Target, a BolA-like protein from Panagrolaimidae: MTTQQTIKEKLELNLDTDIVQVHDLSDGCGDKYDIVVAAARFKDMNTLARHRLIHSILKQELKFAHAVTLHTFSIEEYEKAVEFQIPKKKVLESLEDPKSA

Starting binder, an 80-residue minibinder: SARMFQRKIKRELAPLLREHDVTYHRIEAFERGKKVVIIVDVFSKRLRKRSLITLALPKDVNQDDVIDFLKDIIRDFVSQ

The site combined a helical face of the target, from T47 to F64, with the adjoining loop and strand at H66 and A67. The binder's third strand paired with the backbone of target H66 and ran on toward T47, while its second helix lay across target L48, H51, R52, H55 and K59. All structures and effects on binding described here were computed, not measured. Each design was made from the best one so far, called the parent, and compared with it.

## Design 1: D65E

For binding to the target, D65E was predicted to be inconsequential. The aspartate, in the second helix, only grazed target L48 and R52, and the longer glutamate brought the same charge to the same marginal contact. The starting binder remained the parent.

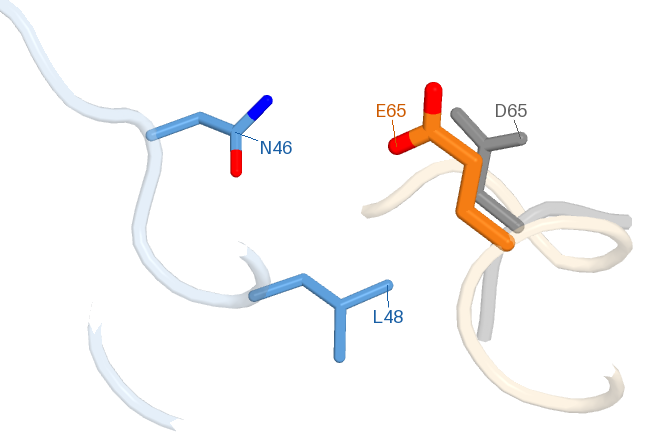
D65E beside target N46 and L48, with the old side chain in gray, the new one in orange and target residues in blue. Each close-up shows one of several predicted models, with close polar atoms joined by dashes; the text goes by what most predictions agree on, which may be fewer bonds.

## Design 2: R50S

The R50S mutant was classified, by prediction, as affinity-neutral. Arginine and serine alike made only glancing contact with target H66, suggesting that this third-strand position needed neither length nor charge. The edit was not kept.

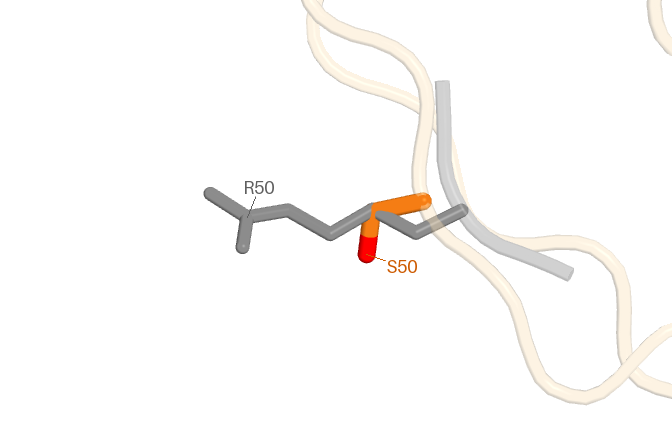
R50S, with no target residue close enough to be drawn.

## Design 3: S51K and L52Y

The thing to know about S51K with L52Y is that the pair greatly strengthened the predicted interaction. In the third strand, S51 had merely brushed target H66, whereas lysine hydrogen-bonded to the backbone of target L62 and A65. A long side chain tipped with a positive charge suits the exposed carbonyls at the end of a helix.

Binder Y52 kept leucine's backbone bond to target H66 and its contact with A67. Elsewhere, binder S79 gained a hydrogen bond to target K63, and binder Q80 settled against target F64. The contacts pointed to the lysine, although this design alone could not separate the edits. It became the parent.

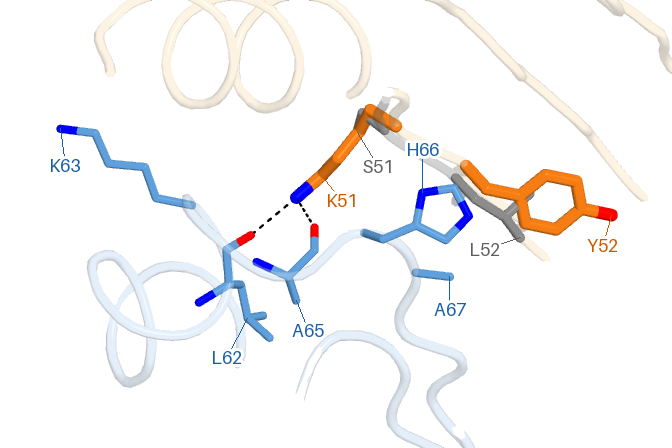
S51K and L52Y with target L62, K63, A65, H66 and A67.

## Design 4: V22I and D76F

For predicted binding, V22I with D76F was very harmful. Position 22, in the first strand, had no steady target contact with either side chain. In the second helix, phenylalanine rested against target K59 and K63 but gave up aspartate's salt bridge to K59. Binder K51 also lost its bond to target A65, and binder L57 traded target T47 and L48 for H51. Removing a polar anchor may have unsettled the wider interface, and the parent stood.

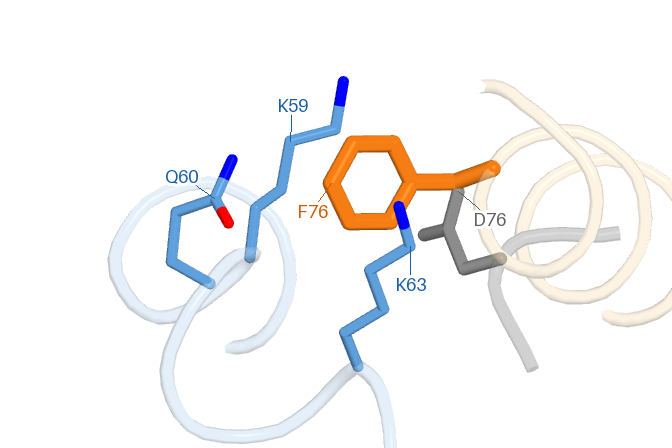
D76F with target K59, Q60 and K63.

## Design 5: Y52L and D65E

The mutant carrying Y52L and D65E was classed as affinity-enhancing in the model. The contacts did not explain why: leucine met target H66 and A67 as tyrosine had, and position 65 stayed at the fringe of target L48 and R52. Since D65E alone had been neutral, the return to leucine was the likelier cause, which also implied that S51K had driven the earlier gain. This design, differing from the start by S51K and D65E, became the parent.

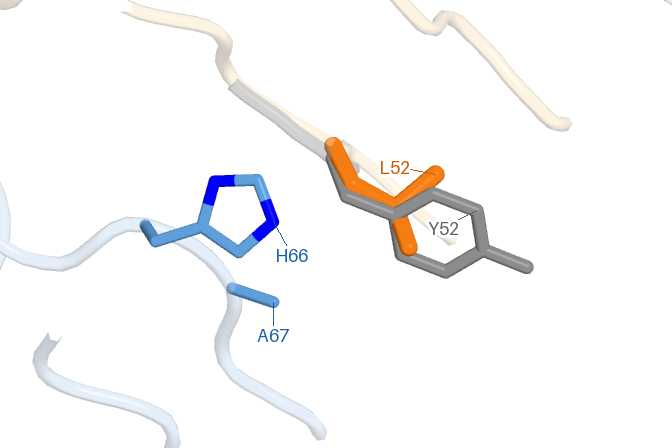
Y52L with target H66 and A67.

## Design 6: F69N and I73T

Together, F69N and I73T greatly weakened the predicted interaction. In the parent's second helix, F69 nestled among target L48, H51, R52 and H55, with binder I73 also against H55. The variant could not be placed reliably, so its contacts were unknown. Smaller polar side chains probably stripped the interface of its hydrophobic center, and both edits were dropped.

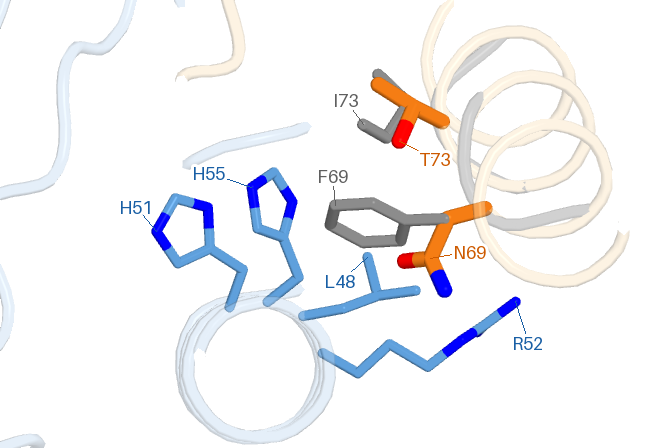
F69N and I73T, laid onto the parent's pose, with target L48, H51, R52 and H55.

## Design 7: P58V and D68G

For binding to the target, P58V with D68G was computed to be very harmful. Third-strand P58 had leaned on target T47, and valine replaced that packing with a backbone hydrogen bond. Position 68 only skimmed target R52 before and after. Losing a rigid proline and placing glycine in a helix could each have loosened the binder, so neither could be blamed alone. The parent was retained.

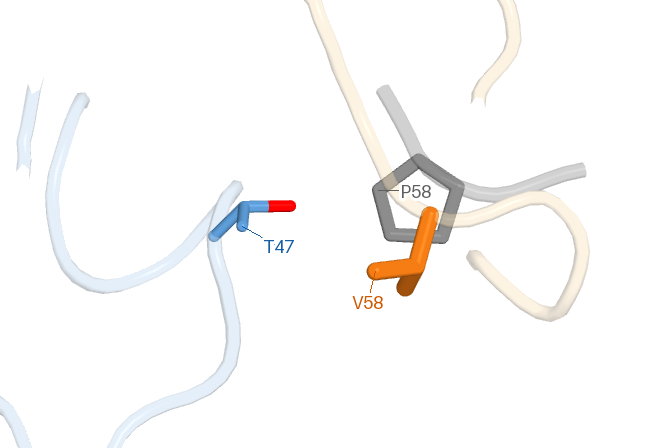
P58V with target T47.

## Design 8: I73H

The I73H mutant was predicted to be strongly affinity-reducing and was set aside. Isoleucine had offered a compact, nonpolar surface to the ring of target H55, and with histidine no trustworthy bound arrangement emerged. This lone edit showed that position 73 mattered in its own right, presumably because a flat, polar ring could not reproduce the aliphatic fit.

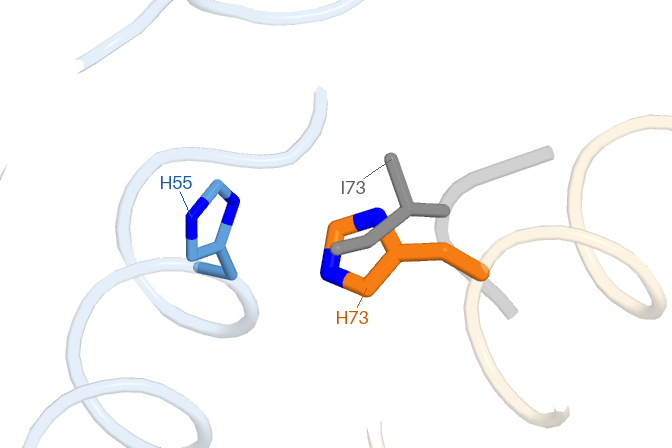
I73H with target H55.

## Design 9: D76E and Q80H

The thing to know about D76E with Q80H is that it left the modelled interaction far weaker. Glutamate preserved the salt bridge to target K59 but no longer lay against K63. At the binder's terminus, histidine still touched target K63, yet lost glutamine's bond to that residue's backbone and its contact with target F64. The binder also shifted on the target. Keeping the charge pair was evidently not enough, and neither edit was adopted.

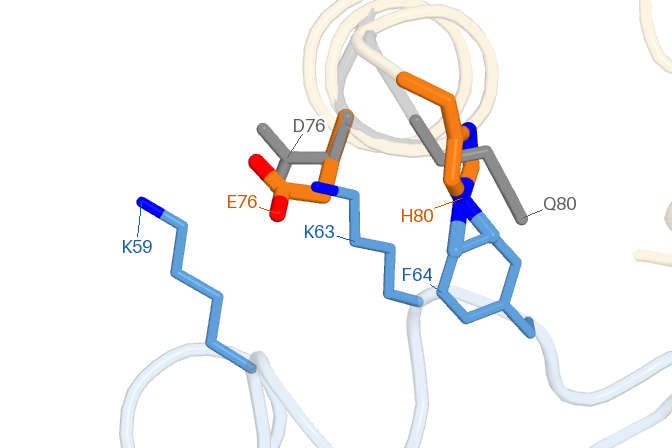
D76E and Q80H with target K59, K63 and F64, the parent laid onto the new pose.

## Design 10: F69Y and F77G

For predicted binding, F69Y with F77G was very harmful. Tyrosine stayed against target L48, H51 and R52 but lost H55. Binder F77 had scarcely reached target K63, and glycine made no steady contact. Nearby, binder D76 lost its packing against K63, while binder S79 and Q80 lost their hydrogen bonds to it. Glycine may have frayed the end of the helix, though the added hydroxyl could also have contributed. The parent was unchanged.

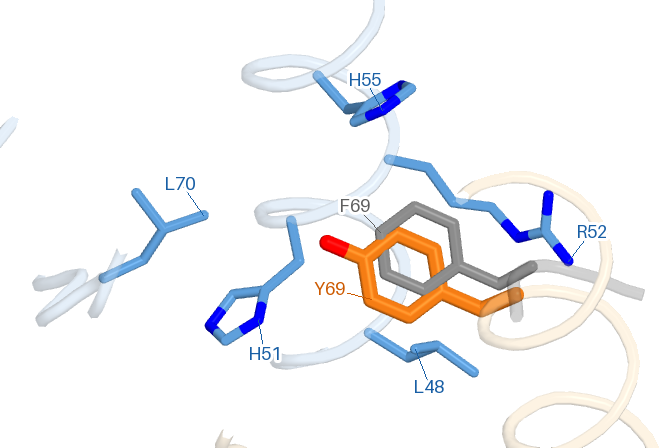
F69Y with target L48, H51, R52, H55 and L70.

## Design 11: D68I and F69R

The mutant with D68I and F69R was classified as strongly affinity-reducing in the prediction, and was discarded. No dependable pose was found for it. Binder D68 had been peripheral to target R52, whereas F69 had been central. Arginine was therefore the more suspect edit, since it would put a positive charge beside target R52 where an aromatic ring had fitted.

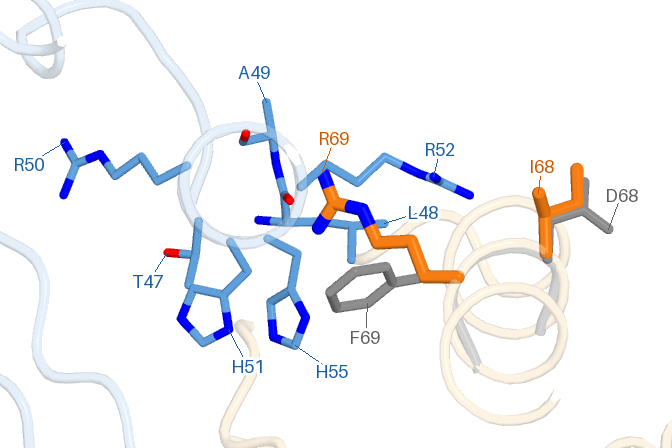
D68I and F69R, laid onto the parent's pose, with target residues including L48, H51, R52 and H55.

## Design 12: D76N

On its own, D76N strengthened the predicted interaction with the target. Asparagine, close to aspartate in size, remained against target K59 and K63 but exchanged the salt bridge for a hydrogen bond to the K59 backbone. An amide can donate a hydrogen bond where a carboxylate cannot, and a fixed backbone group may have been a better partner than a mobile, solvated lysine tip. This design became the parent.

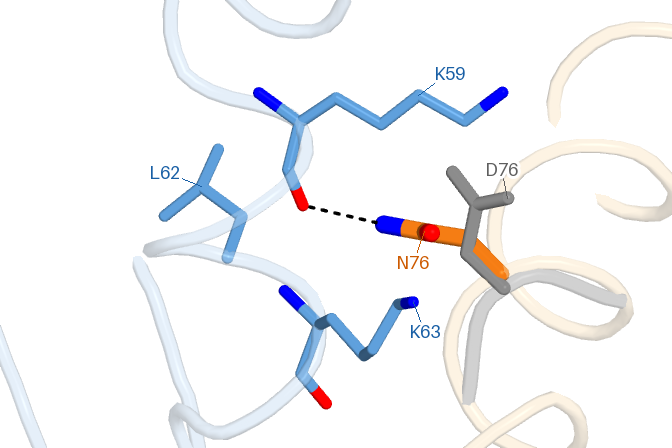
D76N with target K59, L62 and K63.

## Design 13: R50L and T54Y

For binding to the target, R50L with T54Y was predicted to be inconsequential. Binder R50 and T54 had only grazed target H66 and V68, respectively. Leucine now made a backbone hydrogen bond to H66, and tyrosine reached target P98 and S100. The latter residues lie near the chain's end, where mobility might make contacts worth little. Neither edit was carried forward.

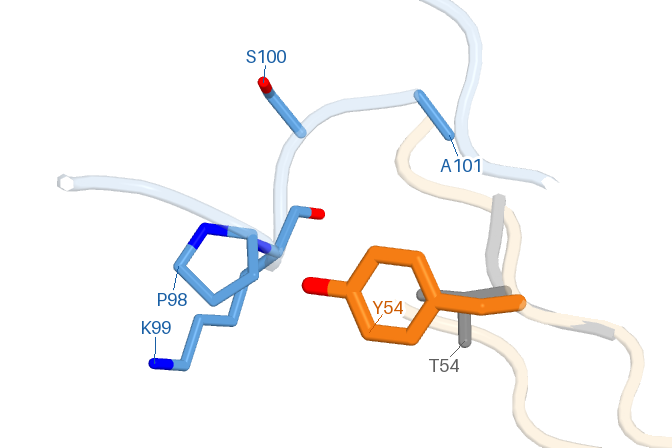
T54Y with target P98, K99, S100 and A101.

## Design 14: E12R

The computed classification of the E12R mutant was affinity-neutral. This first-helix position had no lasting target contact with either residue, which probably explained why a charge reversal went unnoticed. The parent stayed as it was.

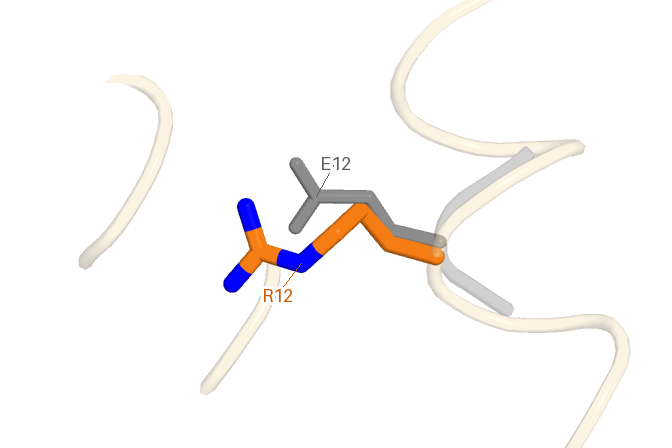
E12R, with no target residue near enough to be drawn.

## Design 15: P58L and N76F

The thing to know about P58L with N76F is that the combination greatly weakened the predicted interaction. Leucine kept proline's contact with target T47 and added a backbone hydrogen bond. Phenylalanine still lay along target K59 and K63 but could not supply asparagine's backbone bond. Binder L57 and V66 gained contact with target H51 and L48, while binder S79 and Q80 lost their respective links to target K63 and F64. Extra packing at one end apparently did not repay losses at the other, and both edits were dropped.

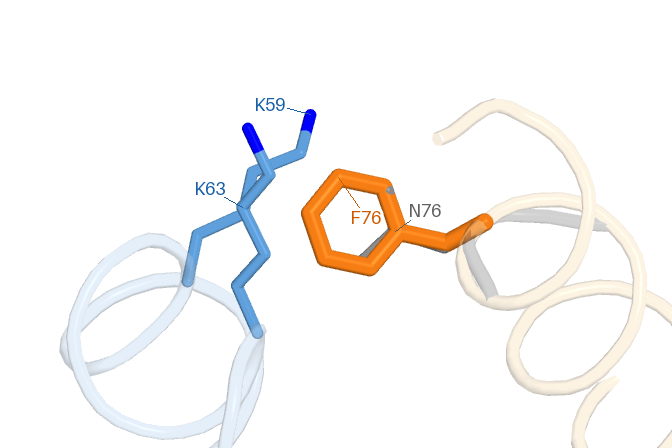
N76F with target K59 and K63, the parent laid onto the new pose.

## Design 16: L52T and P58N

For modelled binding, L52T with P58N was harmful. Threonine maintained the backbone pairing with target H66 but lost leucine's contact with A67, perhaps for lack of nonpolar reach. Asparagine stayed against target T47 and added a backbone hydrogen bond. Binder V66 replaced V61 against target L48, and binder L57 reached target H51. The cost could not be assigned to either edit, and the parent was kept.

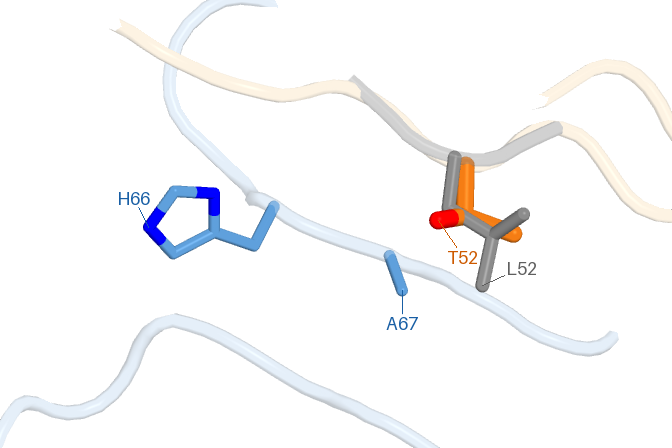
L52T with target H66 and A67.

## Design 17: I73F

The I73F mutant was predicted to be strongly affinity-reducing. Phenylalanine still met target H55, but binder N76 lost its bond to target K59 and its contact with K63, and binder S79 lost its bond to K63. A new bond from binder K51 to the target's K63 backbone did not compensate. The larger ring may have propped the helix away from the target, and the edit was not kept.

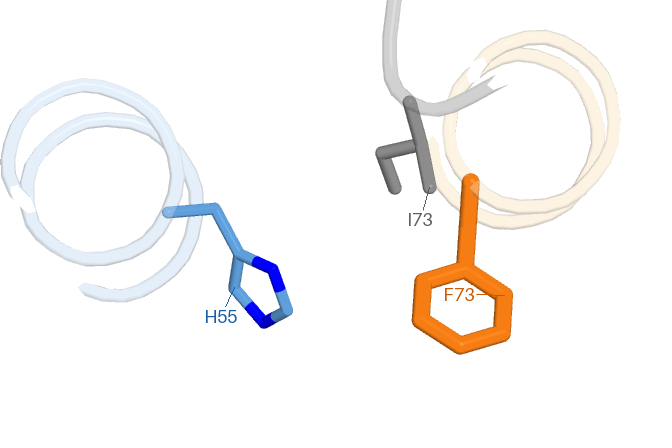
I73F with target H55.

## Design 18: D72E and N76F

Combined, D72E and N76F greatly weakened the computed interaction. Glutamate retained the salt bridge to target R52, while phenylalanine spread over target K59, Q60 and K63 without asparagine's backbone bond. Binder I73 left target H55, and binder Q80 lost its bond to target K63 and its contact with F64. New contacts, including those of binder K49 and F77 with target F64, fell short of offsetting this. Every design containing F76 had fared much worse, implicating it without isolating it. The parent stood.

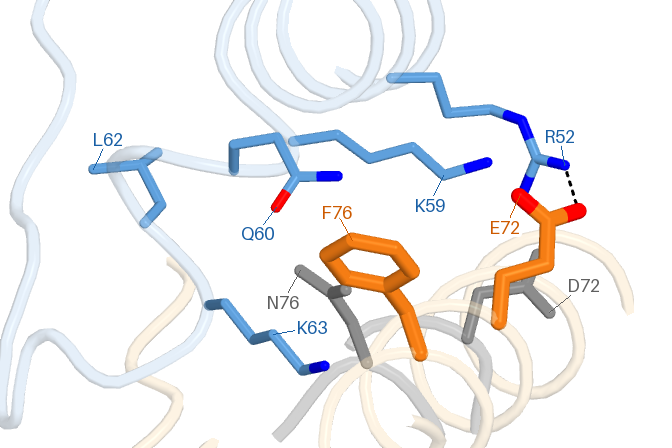
D72E and N76F with target R52, K59, Q60, L62 and K63.

## The resulting binder

The best overall was design 12, which carried S51K, D65E and N76D and was predicted to bind far better than the start.

Its sequence: SARMFQRKIKRELAPLLREHDVTYHRIEAFERGKKVVIIVDVFSKRLRKRKLITLALPKDVNQDEVIDFLKDIIRNFVSQ

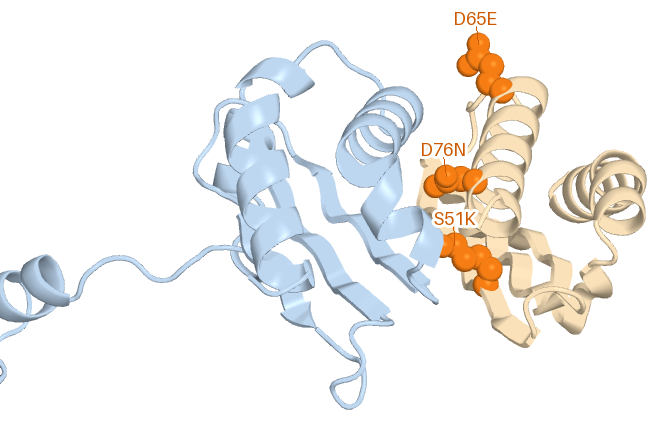
The whole final complex, with the target in pale blue, the binder in pale orange and side chains that differ from the start as orange spheres.

The predictions favored a closely fitted hydrophobic center: phenylalanine at binder position 69 among target L48, H51, R52 and H55, and isoleucine at 73 against H55, flanked by the salt bridge from binder D72 to target R52. Along the third strand, they favored leucine at 52 beside target H66 and A67, and proline at 58, which joined binder L57 and V61 in covering target T47 and L48.

Around the end of the target helix, they favored side chains able to hydrogen-bond to its backbone: lysine at binder position 51, asparagine at 76 and glutamine at 80, supported by the bond from binder S79 to target K63. Binder positions 12, 50, 54 and 65 appeared tolerant of the edits tried.

The predictions argued most directly against rings at position 73. From paired edits, they also cautioned against replacing binder F69 or P58, enlarging residue 76 and putting glycine in the second helix. Added contacts seemed worth little when they displaced the hydrogen bonds around target K59 and K63.